Scientist: An arginine stands in a loop between two helices of our target, a bacterial acyl-CoA-binding protein, close to a patch of leucines and tyrosines. A 73-residue minibinder is modelled against that site.

The target sequence is: MELSEQFNAASERVNHLPSRPSNDDLLALYGLYKQATEGDVTGERPGGFDFKAIAKYDAWKEVQGLSSEEAMQRYIALVDRLEQEA

The starting binder is: SKKELKKELKKLMKQLSKKARKKVEEYLEEAKKNGKPFSFIELIDYYLGDFEDDEEERIFWEAMKLIFIIYDN

Predicted starting complex, target first:
Amino acid sequence: MELSEQFNAASERVNHLPSRPSNDDLLALYGLYKQATEGDVTGERPGGFDFKAIAKYDAWKEVQGLSSEEAMQRYIALVDRLEQEA
Amino acid sequence: SKKELKKELKKLMKQLSKKARKKVEEYLEEAKKNGKPFSFIELIDYYLGDFEDDEEERIFWEAMKLIFIIYDN
Repeated sequence: MELSEQFNAASERVNHLPSRPSNDDLLALYGLYKQATEGDVTGERPGGFDFKAIAKYDAWKEVQGLSSEEAMQRYIALVDRLEQEA
Repeated sequence: SKKELKKELKKLMKQLSKKARKKVEEYLEEAKKNGKPFSFIELIDYYLGDFEDDEEERIFWEAMKLIFIIYDN
């Protein structure tokens, strides 16, 4: 199975995790997904009091520089870990 | 069976605050209209929301998972 197919399957598996991931793990999944599909973070860090938008931007920025392949691999590994810890 | 899952979903929704229940209802209506649930990336703002306590977060997660199971074709 190609890496992109494994990544798409992991994205589906995340919807069926037995336990709610921590907010940090939710944001890590978000950041890795964005890096894998869109590349490096773009735009300015959100201002004001939009703490969800800030957290999402920061999570994506944290993984900037990873190739799409590396981001996909880390995403899959995180989903695997979350399935095992549940 | 889908009948049993829908009964369980109703039980979980009754345990949620009005605010959290409204969010589940919004998602449920979208899943019905679209014939499939939202992706995780579309749902992250729902999960990062403000909940009364950890028990409500857990119940919300379970309700959203049931919708995925019921409406994922």

Colleague: That arginine is the target's R20. Every structure and binding effect here, however believable, is computed rather than measured. Each trial edits the best design so far, called the reference, and is judged against it.

Scientist: How does the starting binder fare with F40W/E57D/I69T?

Colleague: The combination is computed to be unfavorable. F40, in the binder's third helix, rests against target V14, L26 and L29. Tryptophan gives up L26, reaches S11, Y30 and Y75, and hydrogen bonds to Y75 and, through its backbone, N15. In the fourth helix, the shorter D57 still touches target R20 but loses the salt bridge, while position 69 only grazes target H16 either way. No single edit can be blamed, and none is kept.

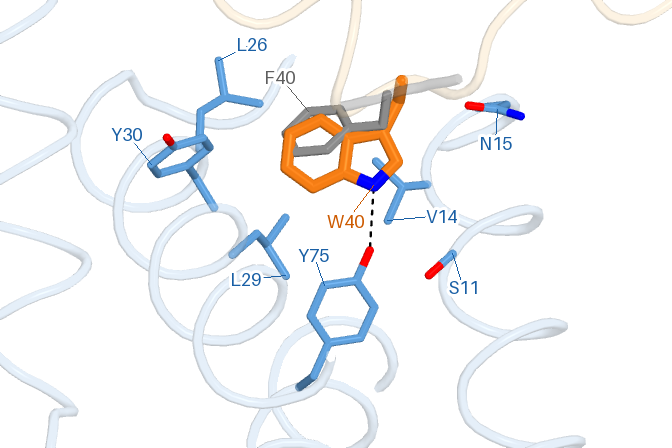
Binder edit F40W, with the old side chain gray, the new one orange, and target residues including V14, L26, L29 and Y75 blue. Only one of the repeated predictions is pictured each time, with dashes for its possible hydrogen bonds; the text goes by what most predictions agree on, which may be fewer bonds.

Scientist: What about Q15K, in the binder's first helix?

Colleague: It is computed to be about neutral. Neither side chain makes lasting contact with the target, so the added charge presumably has no partner. The reference is unchanged.

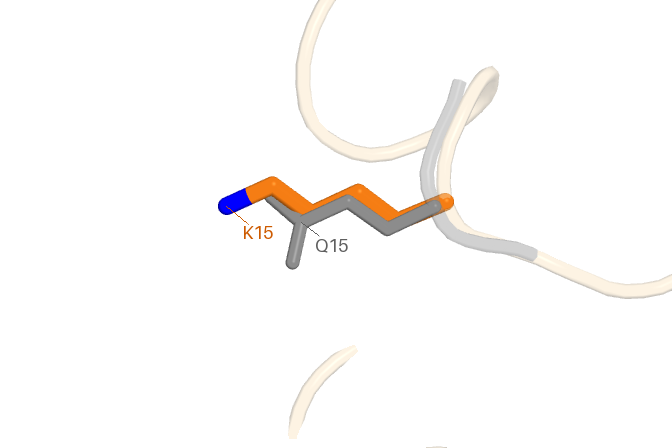
Binder edit Q15K, with no target residue near enough to draw.

Scientist: And I41N, in the third helix?

Colleague: That edit is computed to be unfavorable. Isoleucine lies against target Y30 and Y33, whereas asparagine keeps only Y33. A polar amide probably covers those aromatic rings less well than a branched hydrocarbon does. I41 stays.

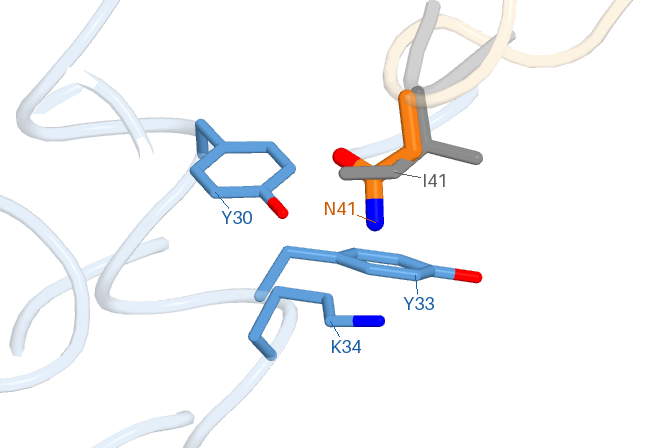
Binder edit I41N beside target Y30, Y33 and K34.

Scientist: What does L48K do, farther along that helix?

Colleague: It is computed to be strongly unfavorable, and is dropped. L48 nestles among target N23, L27 and K52. With lysine, the binder has no reliable predicted placement, so there are no new contacts to read. Replacing a nonpolar side chain with a positive charge near K52 is a plausible cause.

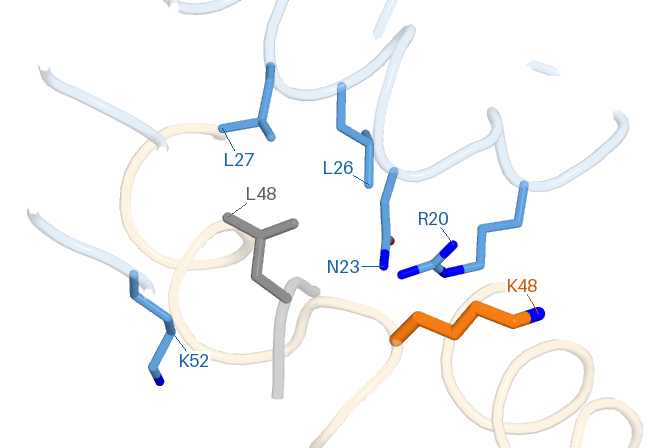
Binder edit L48K, laid onto the earlier design's pose, with target N23, L26, L27 and K52.

Scientist: How does W61M turn out in the fourth helix?

Colleague: The computed effect is strongly unfavorable. W61 spreads across S19, R20 and P21 of the target loop and hydrogen bonds to the backbone of L17. The methionine variant cannot be positioned with confidence. Methionine is hydrophobic but lacks both the broad ring and its NH donor, and either loss could matter. The tryptophan remains.

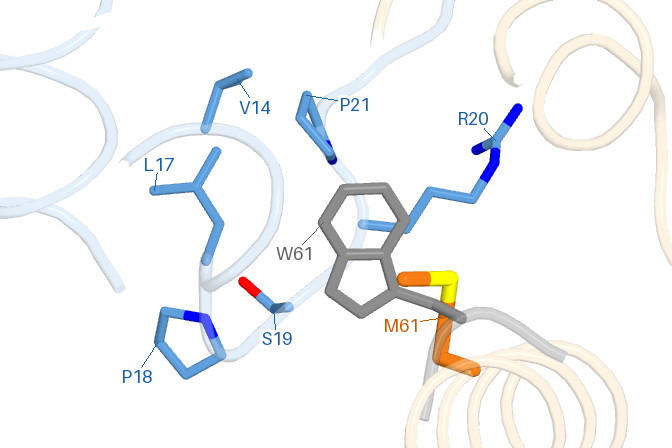
Binder edit W61M with target L17, P18, S19, R20 and P21.

Scientist: What happens with K65R, a turn along the same helix?

Colleague: This one is computed to be favorable, and R65 enters the reference. Lysine touches target H16 and hydrogen bonds to the backbone of L17 and P18. Arginine loses those bonds and lies against H16 and P18. Its flat guanidinium group may suit those rings, but the contacts do not clearly explain the gain.

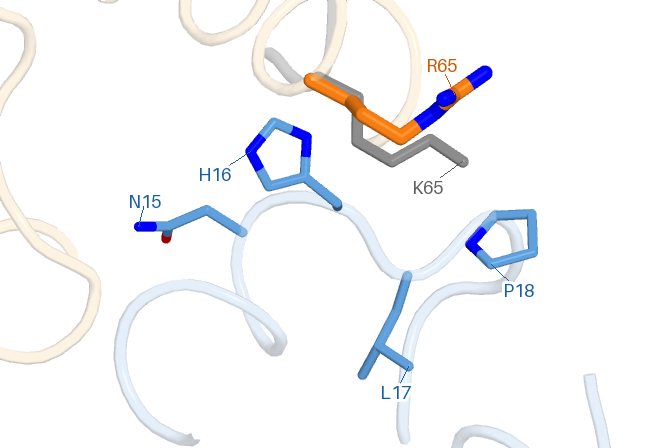
Binder edit K65R with target N15, H16, L17 and P18.

Scientist: And D45E/E57W/W61Y on that reference?

Colleague: Together they are computed to be strongly unfavorable, and none carries forward. In the reference, D45 in the third helix makes a backbone hydrogen bond to target K52 and a salt bridge to K56, E57 pairs with target R20, and W61 covers the loop. The variant yields no dependable arrangement. It lengthens one acid, swaps another for a bulky ring and reshapes the aromatic at 61, so several interactions may be disturbed at once.

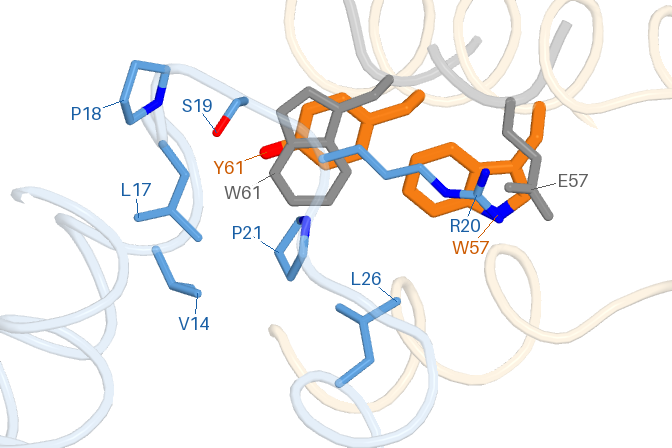
Binder edits W61Y and E57W with target L17, S19, R20 and P21.

Scientist: What comes of F68Y, near the end of the fourth helix?

Colleague: It is computed to be favorable, so Y68 joins R65. The reference phenylalanine touches target N15. Tyrosine contacts E12, N15 and H16 and hydrogen bonds to E12 and N15, suggesting that its hydroxyl suits this polar edge. Elsewhere, binder L48 gains target K56, and target L26 trades contact with binder I44 for W61.

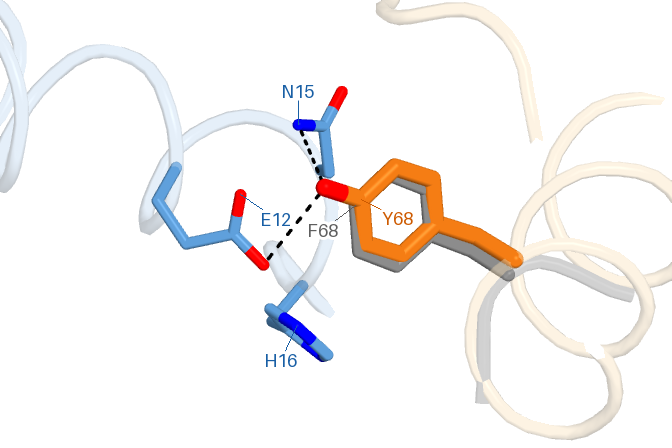
Binder edit F68Y beside target E12, N15 and H16.

Scientist: How does F40Q compare?

Colleague: Glutamine there is computed to be strongly unfavorable. F40 contacts target V14, L26 and L29, with a backbone hydrogen bond to N15, while Q40 retains only V14. The recent packing shifts at binder I44, L48 and W61 reverse, and Y68 stops leaning on target E12. A polar amide seems poorly suited to this largely nonpolar patch, and F40 is retained.

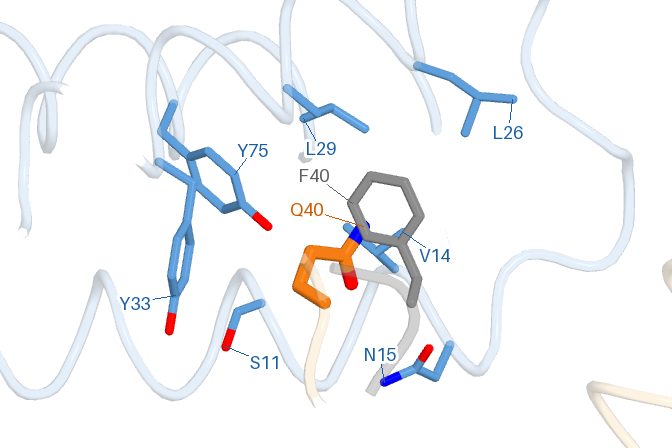
Binder edit F40Q with target V14, N15, L26 and L29.

Scientist: What about E57A/R58E/I69M, all in the fourth helix?

Colleague: The set is computed to be favorable, and all three edits pass into the reference. A57 still touches target R20, without the salt bridge. R58 has no steady partner on the target, but E58 hydrogen bonds to the backbone of R20. M69, like isoleucine, only brushes target H16. Meanwhile binder F40 gains target S11, Y30 and Y33 while losing L26 and its bond to N15, and binder I44 loses target K56. The new backbone bond may help, but no edit is isolated. At least in this setting, the R20 salt bridge appears dispensable.

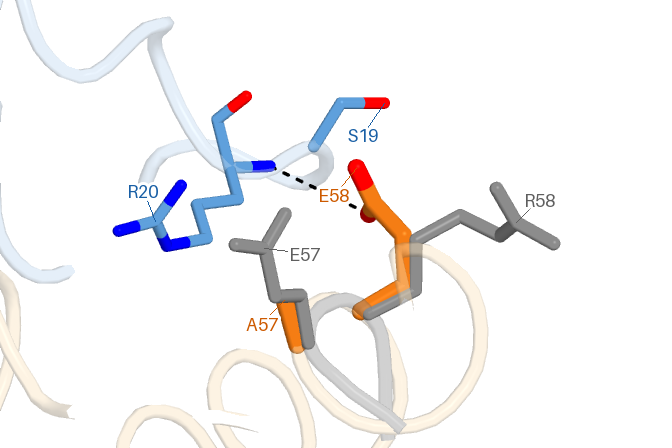
Binder edits E57A and R58E beside target S19 and R20.

Scientist: Where does L48E/W61Q/M69N lead?

Colleague: To a strongly unfavorable computed result, so the reference stands. There, L48 touches target L26, L27, K52 and K56, W61 holds the loop, and M69 hardly meets H16. With all three made polar, no trustworthy complex emerges. The earlier single edits make positions 48 and 61 the likelier causes, though these substitutions are not separated.

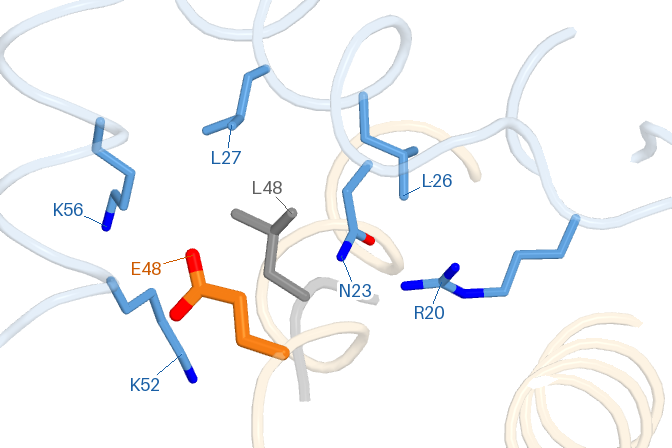
Binder edit L48E, laid onto the earlier design's pose, with target L26, L27, K52 and K56.

Scientist: And F40I?

Colleague: It is computed to be unfavorable and is set aside. F40 now spans target S11, V14, L29, Y30, Y33 and Y75. Isoleucine reaches only V14 and N15, with a backbone hydrogen bond to N15. Among other shifts, binder Y47 loses its bond to N15, Y47 and L48 both leave target L26, and binder K23 approaches the like-charged target K52. Hydrophobicity alone seems insufficient without the ring's reach.

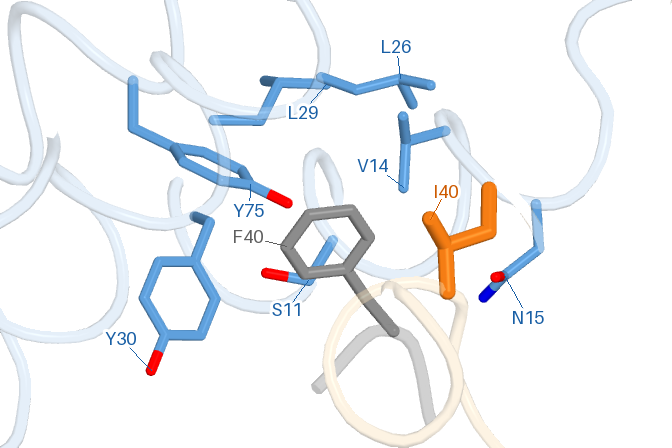
Binder edit F40I with target S11, V14, N15, L29, Y30 and Y75.

Scientist: What is the effect of Y47L, in the third helix?

Colleague: Leucine is computed to be strongly unfavorable, so Y47 stays. The tyrosine hydrogen bonds to target N15, rests on L26 and bonds through its backbone to R20. Leucine preserves only the backbone bond. Binder F40 also shifts from target S11, Y30 and Y33 toward N15 and L26. Tyrosine probably suits this spot by serving a polar and a nonpolar neighbor at once.

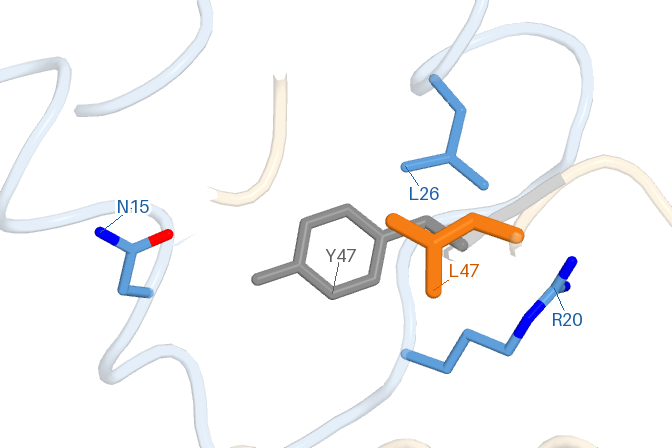
Binder edit Y47L with target N15, R20 and L26.

Scientist: How about I44L, in the same helix?

Colleague: The swap is computed to be unfavorable, and I44 is kept. Leucine preserves the contacts with target L26 and Y30 and adds K56, but binder F40 loses target S11, Y30 and Y33. Moving the side chain's branch point may change how its neighbor sits, so a local gain in contact can mislead.

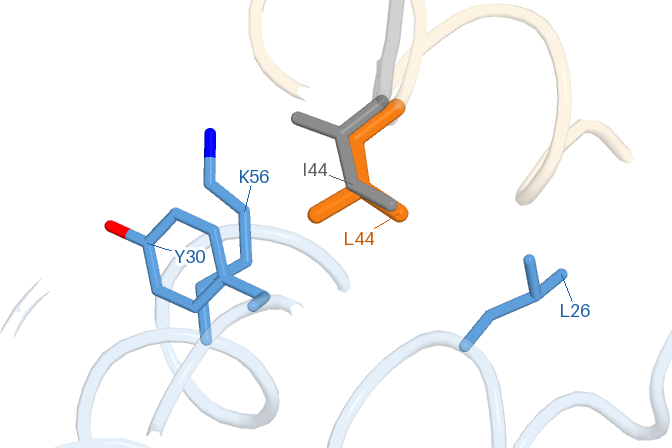
Binder edit I44L with target L26, Y30 and K56.

Scientist: What does K23A do in the binder's second helix?

Colleague: Its computed effect is essentially neutral. Neither residue steadily engages the target, and although binder L48 picks up target N23, no clear predicted benefit follows. The reference keeps K23.

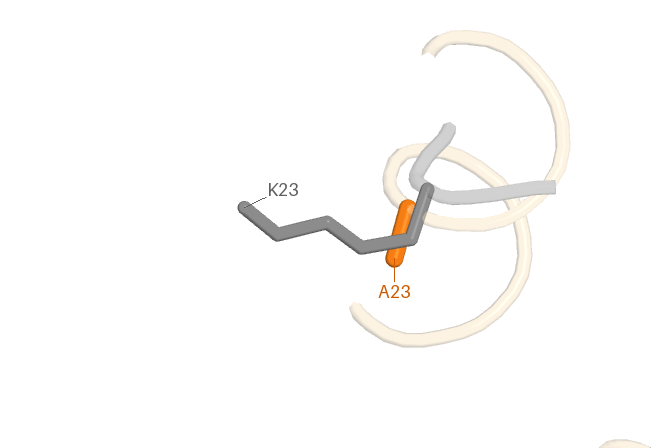
Binder edit K23A, with no target residue close enough to show.

Scientist: And F40L/I41L/I44L?

Colleague: That trio is computed to be unfavorable and is not adopted. L40 exchanges the ring's broad coverage for target V14, L26 and a backbone bond to N15. L41 keeps target Y30 and Y33, and L44 again adds K56. Binder Y47 loses target N15 and L26, and L48 also leaves L26. This agrees with the single edits at 40 and 44, but leaves the effect of I41L unknown.

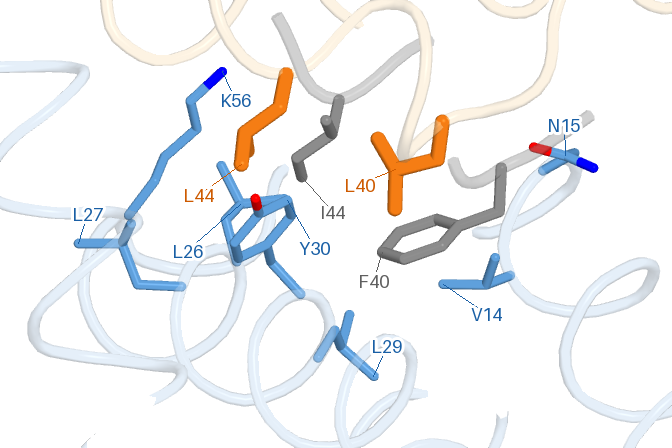
Binder edits F40L and I44L with target V14, N15, L26, Y30 and K56.

Scientist: Which design is best overall?

Colleague: The one carrying E57A/R58E/K65R/F68Y/I69M. It is computed to be far more favorable than the start, with a confidently predicted interface.

Its sequence is: SKKELKKELKKLMKQLSKKARKKVEEYLEEAKKNGKPFSFIELIDYYLGDFEDDEEAEIFWEAMRLIYMIYDN

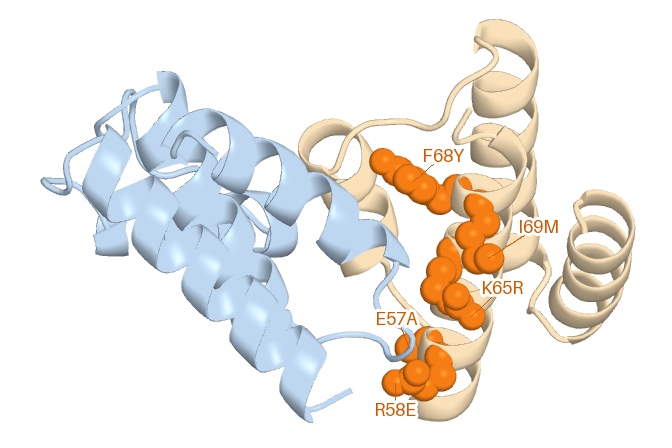
The whole final complex, with the target pale blue, the binder pale orange and side chains that differ from the start as orange spheres.

Scientist: So what does this target want from a binder?

Colleague: The predictions favor a largely nonpolar third helix against the target's leucines and tyrosines: phenylalanine at binder position 40, isoleucines at 41 and 44, and leucine at 48. Tyrosine at 47 links target N15 and L26. Binder D45 pairs with target K56, though it is never edited alone.

On the fourth helix, they favor tryptophan at 61 across the target's R20 loop, arginine at 65 against target H16, and tyrosine at 68 beside target E12 and N15, although that tyrosine's hydrogen bonds do not persist in the final model. A57, E58 and M69 are supported only as a group, and the edits at binder positions 15 and 23 make little difference.

They disfavor polar or charged replacements in the nonpolar face, even the modest change to leucine at 44, and above all giving up the aromatic rings at 40, 47 and 61.